The target is epoxyqueuosine reductase QueH from Bacillota.

Target sequence: MNKTNYQLLLDEIIDGIVKNNLCPSLLMHSCCAPCSSYCLSYLVKYFSITVLYYNPNISPEEEYYKRVAEQQRLIRELPVENKISFVEGKYEPLKFFKMAEGLEDMPEGGERCFKCYEMRQREAAEYASLHGFDYFTTTLSISPHKNAQVLNETGLRLGEEYGVRYLVSDFKKKGGYQKSIQYSREYCLYRQNYCGCIFSKRNQVFVLKRNGDYNG

Starting nanobody (VHH) sequence: EVQLLESGGGEVQPGGSLRLSCAASGFTDSDDFMSWYRQAPGKQREWVSVIVGSDVTAYAESVKGRFTISRDNAKNTLYLQMSSLRAEDTAVYYCAKSSLGRIRGPTRTYRYWGQGTLVTVKP

Predicted complex (target, then binder):
Amino acid sequence: MNKTNYQLLLDEIIDGIVKNNLCPSLLMHSCCAPCSSYCLSYLVKYFSITVLYYNPNISPEEEYYKRVAEQQRLIRELPVENKISFVEGKYEPLKFFKMAEGLEDMPEGGERCFKCYEMRQREAAEYASLHGFDYFTTTLSISPHKNAQVLNETGLRLGEEYGVRYLVSDFKKKGGYQKSIQYSREYCLYRQNYCGCIFSKRNQVFVLKRNGDYNG
Amino acid sequence: EVQLLESGGGEVQPGGSLRLSCAASGFTDSDDFMSWYRQAPGKQREWVSVIVGSDVTAYAESVKGRFTISRDNAKNTLYLQMSSLRAEDTAVYYCAKSSLGRIRGPTRTYRYWGQGTLVTVKP
Repeated sequence: MNKTNYQLLLDEIIDGIVKNNLCPSLLMHSCCAPCSSYCLSYLVKYFSITVLYYNPNISPEEEYYKRVAEQQRLIRELPVENKISFVEGKYEPLKFFKMAEGLEDMPEGGERCFKCYEMRQREAAEYASLHGFDYFTTTLSISPHKNAQVLNETGLRLGEEYGVRYLVSDFKKKGGYQKSIQYSREYCLYRQNYCGCIFSKRNQVFVLKRNGDYNG
Repeated sequence: EVQLLESGGGEVQPGGSLRLSCAASGFTDSDDFMSWYRQAPGKQREWVSVIVGSDVTAYAESVKGRFTISRDNAKNTLYLQMSSLRAEDTAVYYCAKSSLGRIRGPTRTYRYWGQGTLVTVKP
């Protein structure tokens, strides 16, 4: 049985970078500060990192700006030798809502979510191409609930479309998810209980009300 | 000295199959991306498929389910197994290989390119 090992492949790429004494530029799409905490601490040793915060799925606007501020605070407070740059992407909730038309009742992790991931990865690929980055990637693969194969295949396809290399990843490996929880505690990061999408929040509230937990 | 040499092109009827090969030599650094591209007459070169390492693959939508990229690391050979061929698959097929570091030129992913092999699907 073949089982794709994205972390092993990332290790091989990093080994090549180290052996050739390189420090390539990496545009890292961040879905949230907790998700990015491990990814940044891990990769900053090997790459010149710019974080792109582009998450049109997040609503309401107050939640969006709360999460942007947390991302910037994490970048300031991480004790890393190499500087991490930050780019706030355009807040475009209408693009998300237009993409989601007809998909509002889909379960989380379904077609709406795959199109949402692609929308965010596409913005990262486009930005990385226009600005001459060597690689782009996304922190989305740190989630145990997200399909690393779909994320990597989408990233590779977009990398070919925009002429920029996608850095393959499965950030839940090497204990990455658990380490992100540790970083969240250490830096007192706002730890969100939904992806930021109103359709995911609506489903969460309904499930909690059915089980009687929400009003407690 | 990096060299890529494609082979296996030829004429085929619609619905037929071909297997392209790309013999690679001279590589000393790599982030391990290899791809197939194709260029039909009068059209821009388009991406077909990529493999990273031994088994991480992606495909253009137009070929997904019909084409399979693979490689034999012992032979330093990249393959493209093409099946259910259509007239729109007629093109010169190119093998491409990445390198570490910054790449300048029309694609910023691939530094090394073969000279191509012609695939003709007869109407």

Every structure and binding effect described here is computed, not measured.

Design 1 makes the replacements p.Asp31Gln and p.Arg108His, and its predicted affinity sinks far below that of the starting nanobody, which remains the working design. In CDR1, Asp31 hydrogen-bonds to target Tyr135 and forms a salt bridge with target Arg165, which neutral glutamine cannot keep. In CDR3, Arg108 hydrogen-bonds to the backbone of target Ser129. The variant cannot be placed reliably, so its contacts are unknown.

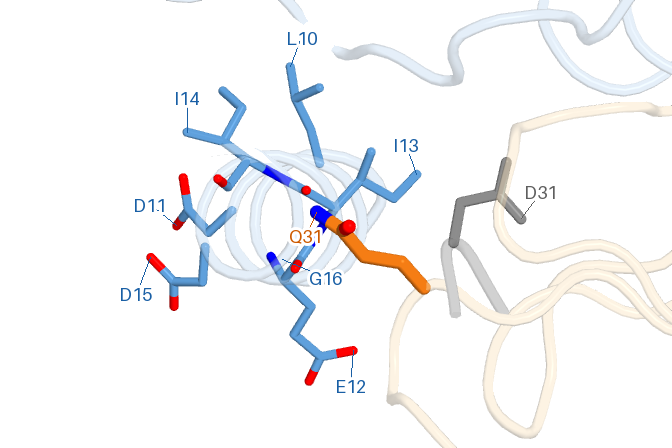
p.Asp31Gln overlaid on the earlier pose, with the old side chain gray, the new one orange and target Leu10 to Gly16 blue. In every panel, a dashed line is a polar contact in that particular model; the text follows the consensus of the predictions, so the two can differ.

Relative to the working design, p.Phe33Lys with p.Tyr110Lys makes the predicted interaction neither stronger nor weaker. Binder Phe33 lies against target Leu156 and Arg165, and binder Tyr110 hydrogen-bonds to target Glu160. Lys110 has no stable partner, but the nanobody shifts and its Lys33 forms a salt bridge with Glu160, perhaps compensating. Neither replacement is kept.

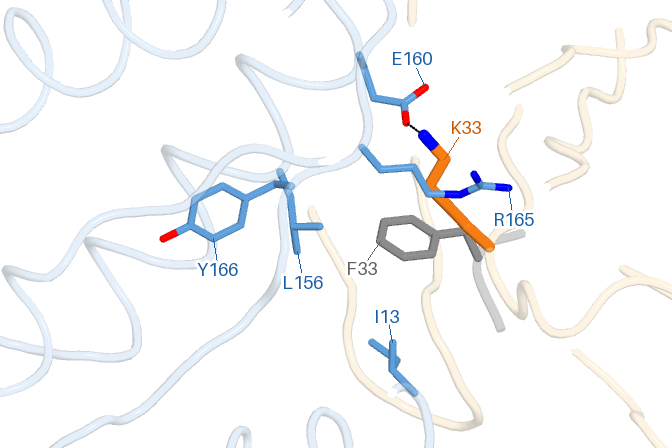
p.Phe33Lys with target Leu156, Glu160 and Arg165.

Design 3, p.Val52Met with p.Gly53Trp, gives a large loss of predicted affinity. In CDR2, Val52 rests against target Leu9 and Leu156, while Gly53 grazes Leu9. No dependable pose emerges; the added bulk may crowd this hydrophobic patch.

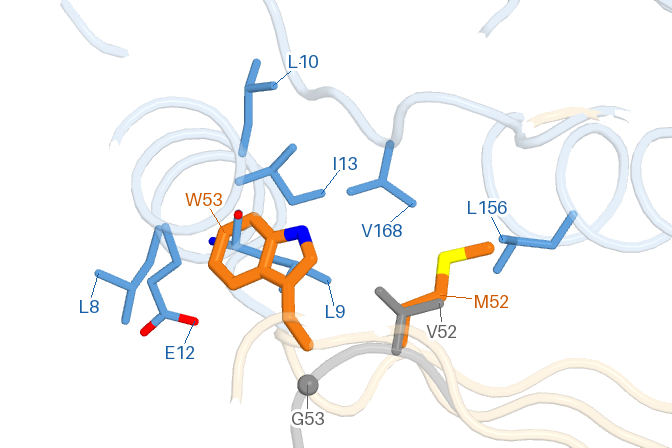
p.Val52Met and p.Gly53Trp overlaid on the earlier pose, near target Leu9 and Leu156.

If p.Val52Ile and p.Arg102Phe are made, binding is expected to be much poorer. Binder Arg102 forms a salt bridge with target Asp134 and a hydrogen bond to the backbone of target Gly132. A phenyl ring can make neither, but without a reliable pose or separate variants the cause stays open.

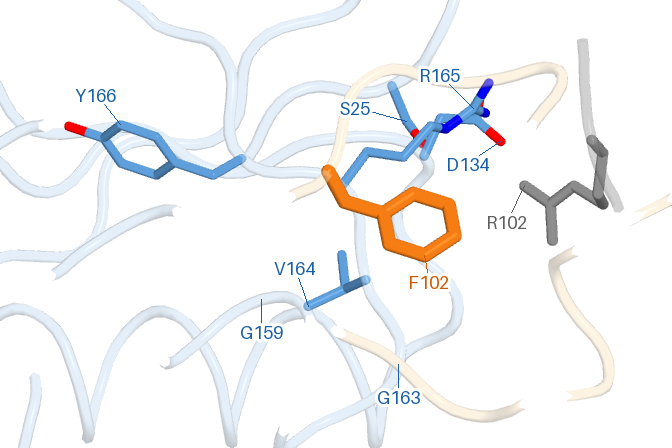
p.Arg102Phe overlaid on the earlier pose, near target Asp134 and Arg165.

With p.Val52Leu and p.Arg102Leu, predicted affinity falls below that of the working design. Binder Leu52 keeps target Leu9 and trades Leu156 for Val168. Binder Leu102 gives up the arginine's polar bonds and finds no lasting contact. Either change could account for the drop.

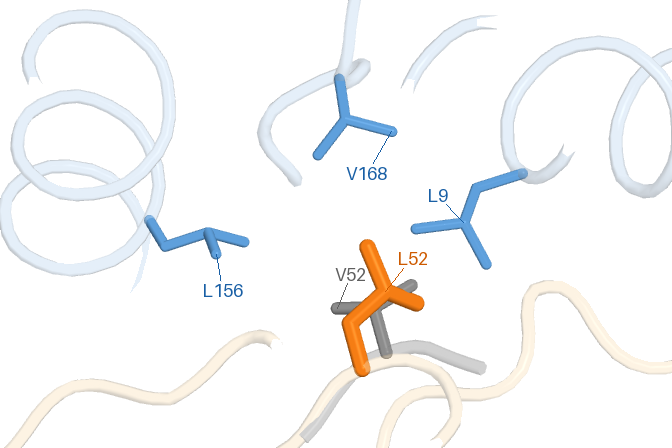
p.Val52Leu with target Leu9, Leu156 and Val168.

In design 6, p.Phe33Glu and p.Thr109Ser make the modelled interaction far weaker, with no trustworthy pose. Glutamate puts a negative charge near target Glu160, which may repel it. Binder Thr109 hydrogen-bonds to the backbone of target Val164 and leans on Arg165; serine retains its hydroxyl but lacks its methyl group.

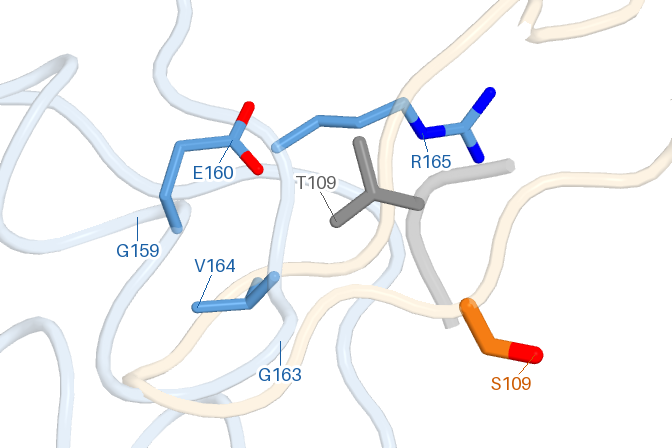
p.Thr109Ser overlaid on the earlier pose, near target Val164 and Arg165.

Pairing p.Phe33Ile with p.Val52Tyr leads to a large predicted affinity loss. Both original side chains touch target Leu156, so reshaping them together may spoil the fit around it, although the variant's placement is too uncertain to tell.

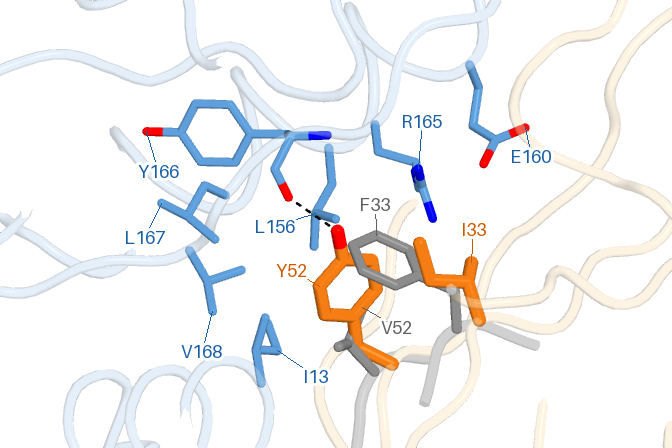
p.Val52Tyr and p.Phe33Ile with target Ile13, Leu156 and Arg165.

If p.Val50Tyr and p.Leu100Trp are introduced, predicted binding is far poorer. Binder Val50 sits against target Glu160, and binder Leu100 against target Gly16 and Leu22. Large aromatic rings may not fit in one or both places, and no convincing pose is found.

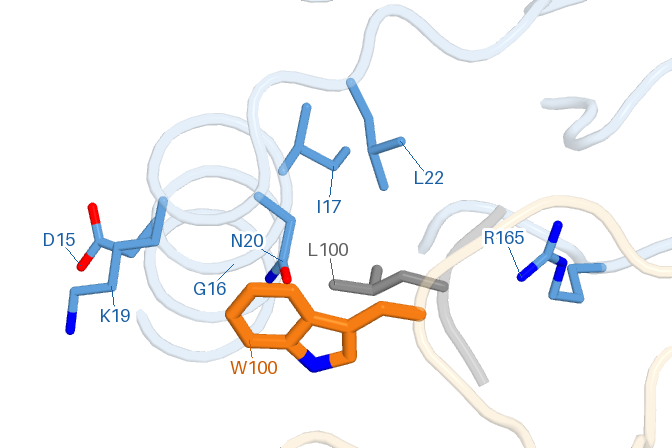
p.Leu100Trp overlaid on the earlier pose, near target Gly16 and Leu22.

Design 9 carries p.Asp55Thr and p.Tyr110Glu, and its computed affinity drops far below the working design's. Binder Asp55 only brushes target Thr4, whereas Tyr110 both packs against and hydrogen-bonds to target Glu160. Repulsion between two glutamates is plausible, though there is no reliable pose to confirm it.

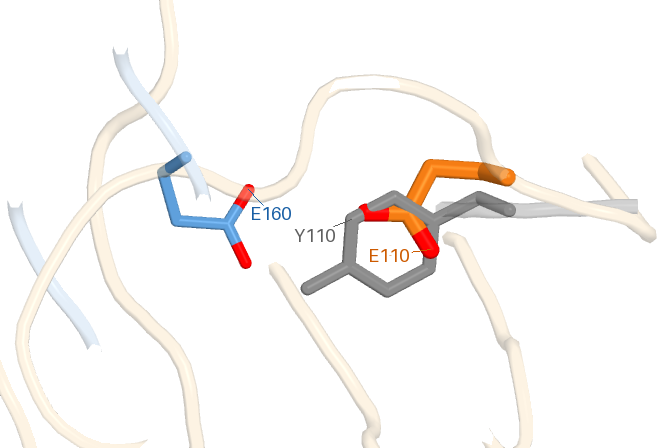
p.Tyr110Glu overlaid on the earlier pose, beside target Glu160.

Together, p.Val52Gly and p.Asp55Ser weaken the predicted interaction greatly and leave the pose unresolved. Glycine removes the side chain that covers target Leu9 and Leu156 and may loosen CDR2, but its effect cannot be separated from the serine's.

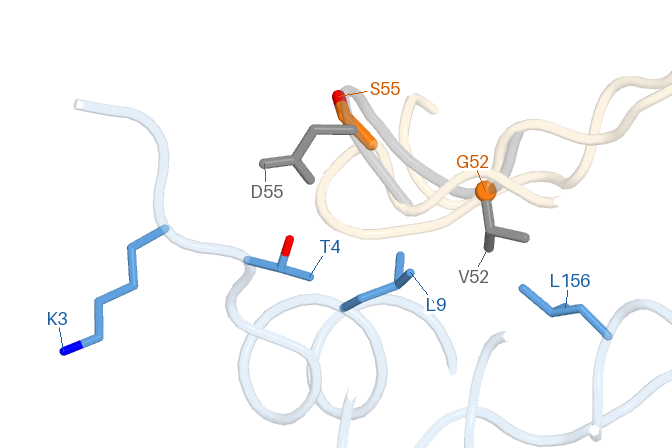
p.Val52Gly and p.Asp55Ser overlaid on the earlier pose, near target Thr4, Leu9 and Leu156.

Design 11, p.Asp55Val with p.Gly101Arg, brings a gain in predicted affinity and becomes the working design. Binder Val55 skims target Thr4, as the aspartate does. The backbone hydrogen bond from binder Gly101 to target Arg165 gives way to a glancing contact between Arg101 and target Leu22. These contacts do not explain the gain.

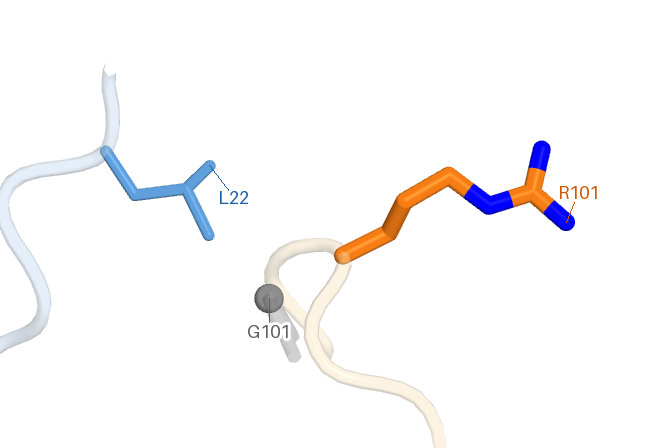
p.Gly101Arg with target Leu22.

If p.Asp31Thr and p.Arg104His are added, binding is predicted to be better, and both are carried forward. In design 11, binder Asp31 no longer has a stable partner, whereas Thr31 nestles against target Leu9, Glu12 and Ile13. A small neutral residue probably suits this partly hydrophobic, partly acidic helix better than a carboxylate. Binder His104 loses the arginine's faint contact with target Asp134; neither replacement is tested alone.

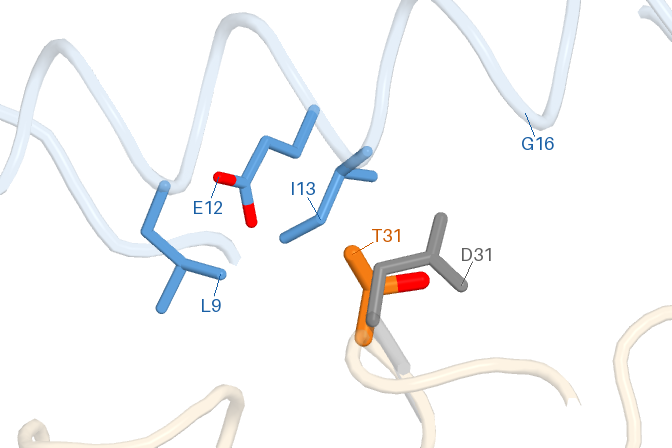
p.Asp31Thr with target Leu9, Glu12, Ile13 and Gly16.

With p.Val56Arg and p.Thr57Met, predicted affinity sinks far below the working design's. Binder Val56 packs against target Tyr6 and Leu9, while Thr57 just reaches target Glu153 and Leu156. A long, charged arginine may be ill-suited to valine's nonpolar site, but the variant has no dependable pose.

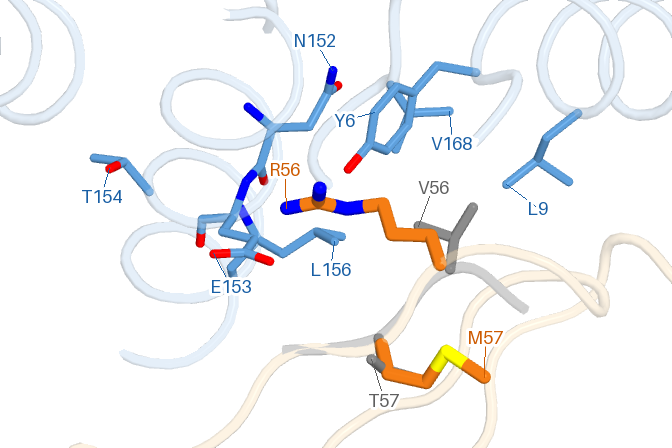
p.Val56Arg and p.Thr57Met overlaid on the earlier pose, near target Tyr6, Leu9 and Glu153.

In design 14, p.Phe33Arg and p.Ile103Gly make the modelled interaction weaker. Binder Arg33 keeps target Arg165 and hydrogen-bonds to the backbone of Tyr166, but leaves Leu156. Binder Thr31 also loses target Ile13, and binder Lys64 its salt bridge with target Glu153. These losses may outweigh the new bond. Binder position 103 has no persistent contact before or after.

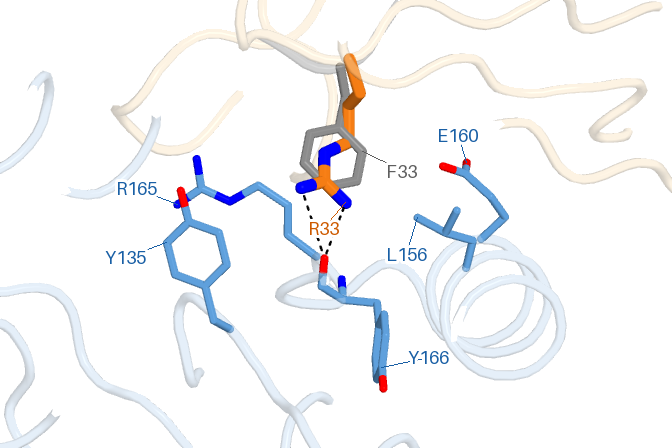
p.Phe33Arg with target Leu156, Arg165 and Tyr166.

Combining p.Val55Asp with p.Arg102Trp yields a predicted affinity gain and a new working design. The restored binder Asp55 brushes target Thr4, which Val55 by now does not hold. Binder Arg102 at this stage only grazes target Asp134 and Arg165, and Trp102 has no steady partner. The benefit may be indirect, since the backbone of binder His104 gains a hydrogen bond to target Asp134.

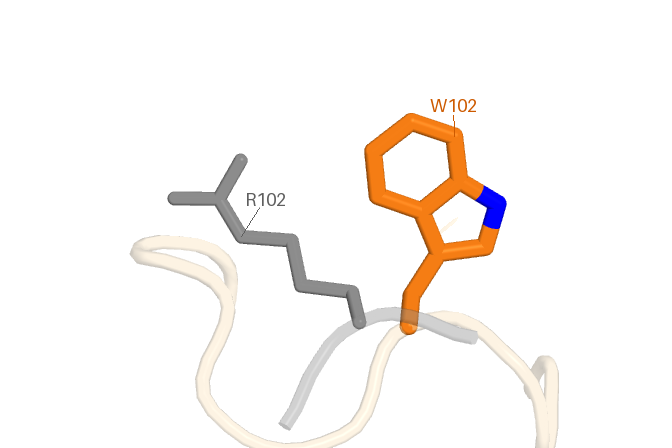
p.Arg102Trp, with no target residue near enough to draw.

If p.Phe33Ser and p.Val50Arg are made, binding is expected to be far poorer. Serine removes the ring that covers target Leu156 and Arg165. Arginine could in principle pair with target Glu160 but may be too long for valine's space. No credible pose settles the matter.

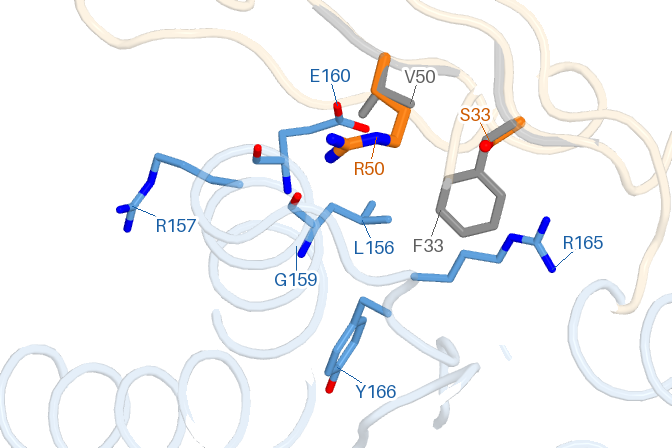
p.Val50Arg and p.Phe33Ser overlaid on the earlier pose, near target Leu156, Glu160 and Arg165.

Design 17 has p.Phe33Gln and p.Val52Trp, and its predicted affinity falls below the working design's. Where binder Val52 now meets only target Leu9, Trp52 also reaches Ile13, Tyr135, Leu156, Tyr166 and Val168. Binder Gln33 hydrogen-bonds to target Glu160. However, the Phe33 packing disappears, as do contacts of binder Thr31, Val50 and His104 with target Ile13, Glu160 and Asp134, respectively. The new contacts apparently do not repay these losses.

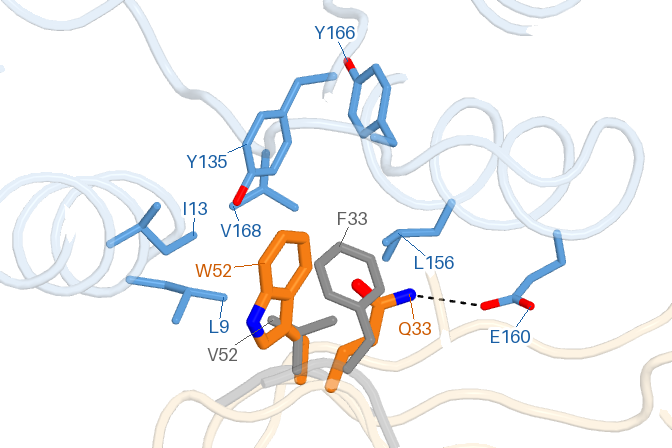
p.Val52Trp and p.Phe33Gln with target Leu9, Ile13, Leu156 and Glu160.

Relative to the working design, p.Ile103Arg with p.Arg108Gln leaves the predicted interaction about level, and neither is kept. Binder Ile103 now rests on target Pro24 and Asp134, contacts that Arg103 lacks. Binder position 108 moves its light touch from target Tyr162 and Gly163 to Asp134. The nanobody shifts, and gains such as its Phe33 meeting target Tyr135 may offset the losses.

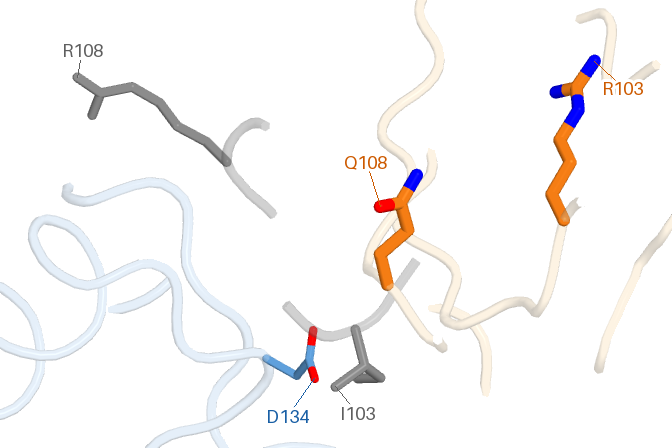
p.Ile103Arg and p.Arg108Gln near target Asp134, with the old binder overlaid on the new pose.

The best overall is design 15, predicted to bind far better than the start, with a confidently modelled interface. It carries p.Asp31Thr, p.Gly101Arg, p.Arg102Trp and p.Arg104His.

Final sequence: EVQLLESGGGEVQPGGSLRLSCAASGFTDSTDFMSWYRQAPGKQREWVSVIVGSDVTAYAESVKGRFTISRDNAKNTLYLQMSSLRAEDTAVYYCAKSSLRWIHGPTRTYRYWGQGTLVTVKP

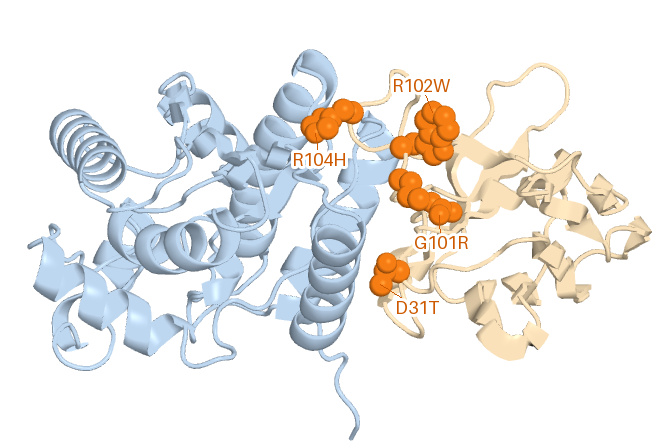
The final complex, with the target pale blue, the binder pale orange and side chains that differ from the start as orange spheres.

The predictions favor a binder that covers target Tyr6, Leu9 and Leu156 with compact nonpolar side chains (Val52, Val56 and Ala58) and lays Phe33 across target Leu156 and Arg165. They also favor small, neutral Thr31 beside target Glu12. Around target Glu160, binder Ser35, Tyr37 and Tyr110 offer hydroxyls, while Trp47 and Val50 provide packing. In CDR3, aliphatic Leu100 and Ile103 meet target Leu22 and Pro24, Ser99 and Thr109 hold target Arg165, and His104 hydrogen-bonds to target Asp134.

Because the replacements come in pairs, the cautions are inferences. The predictions disfavor acidic residues at binder positions 33 and 110, bulky ones at 50 and 56, and every tested departure from valine at 52.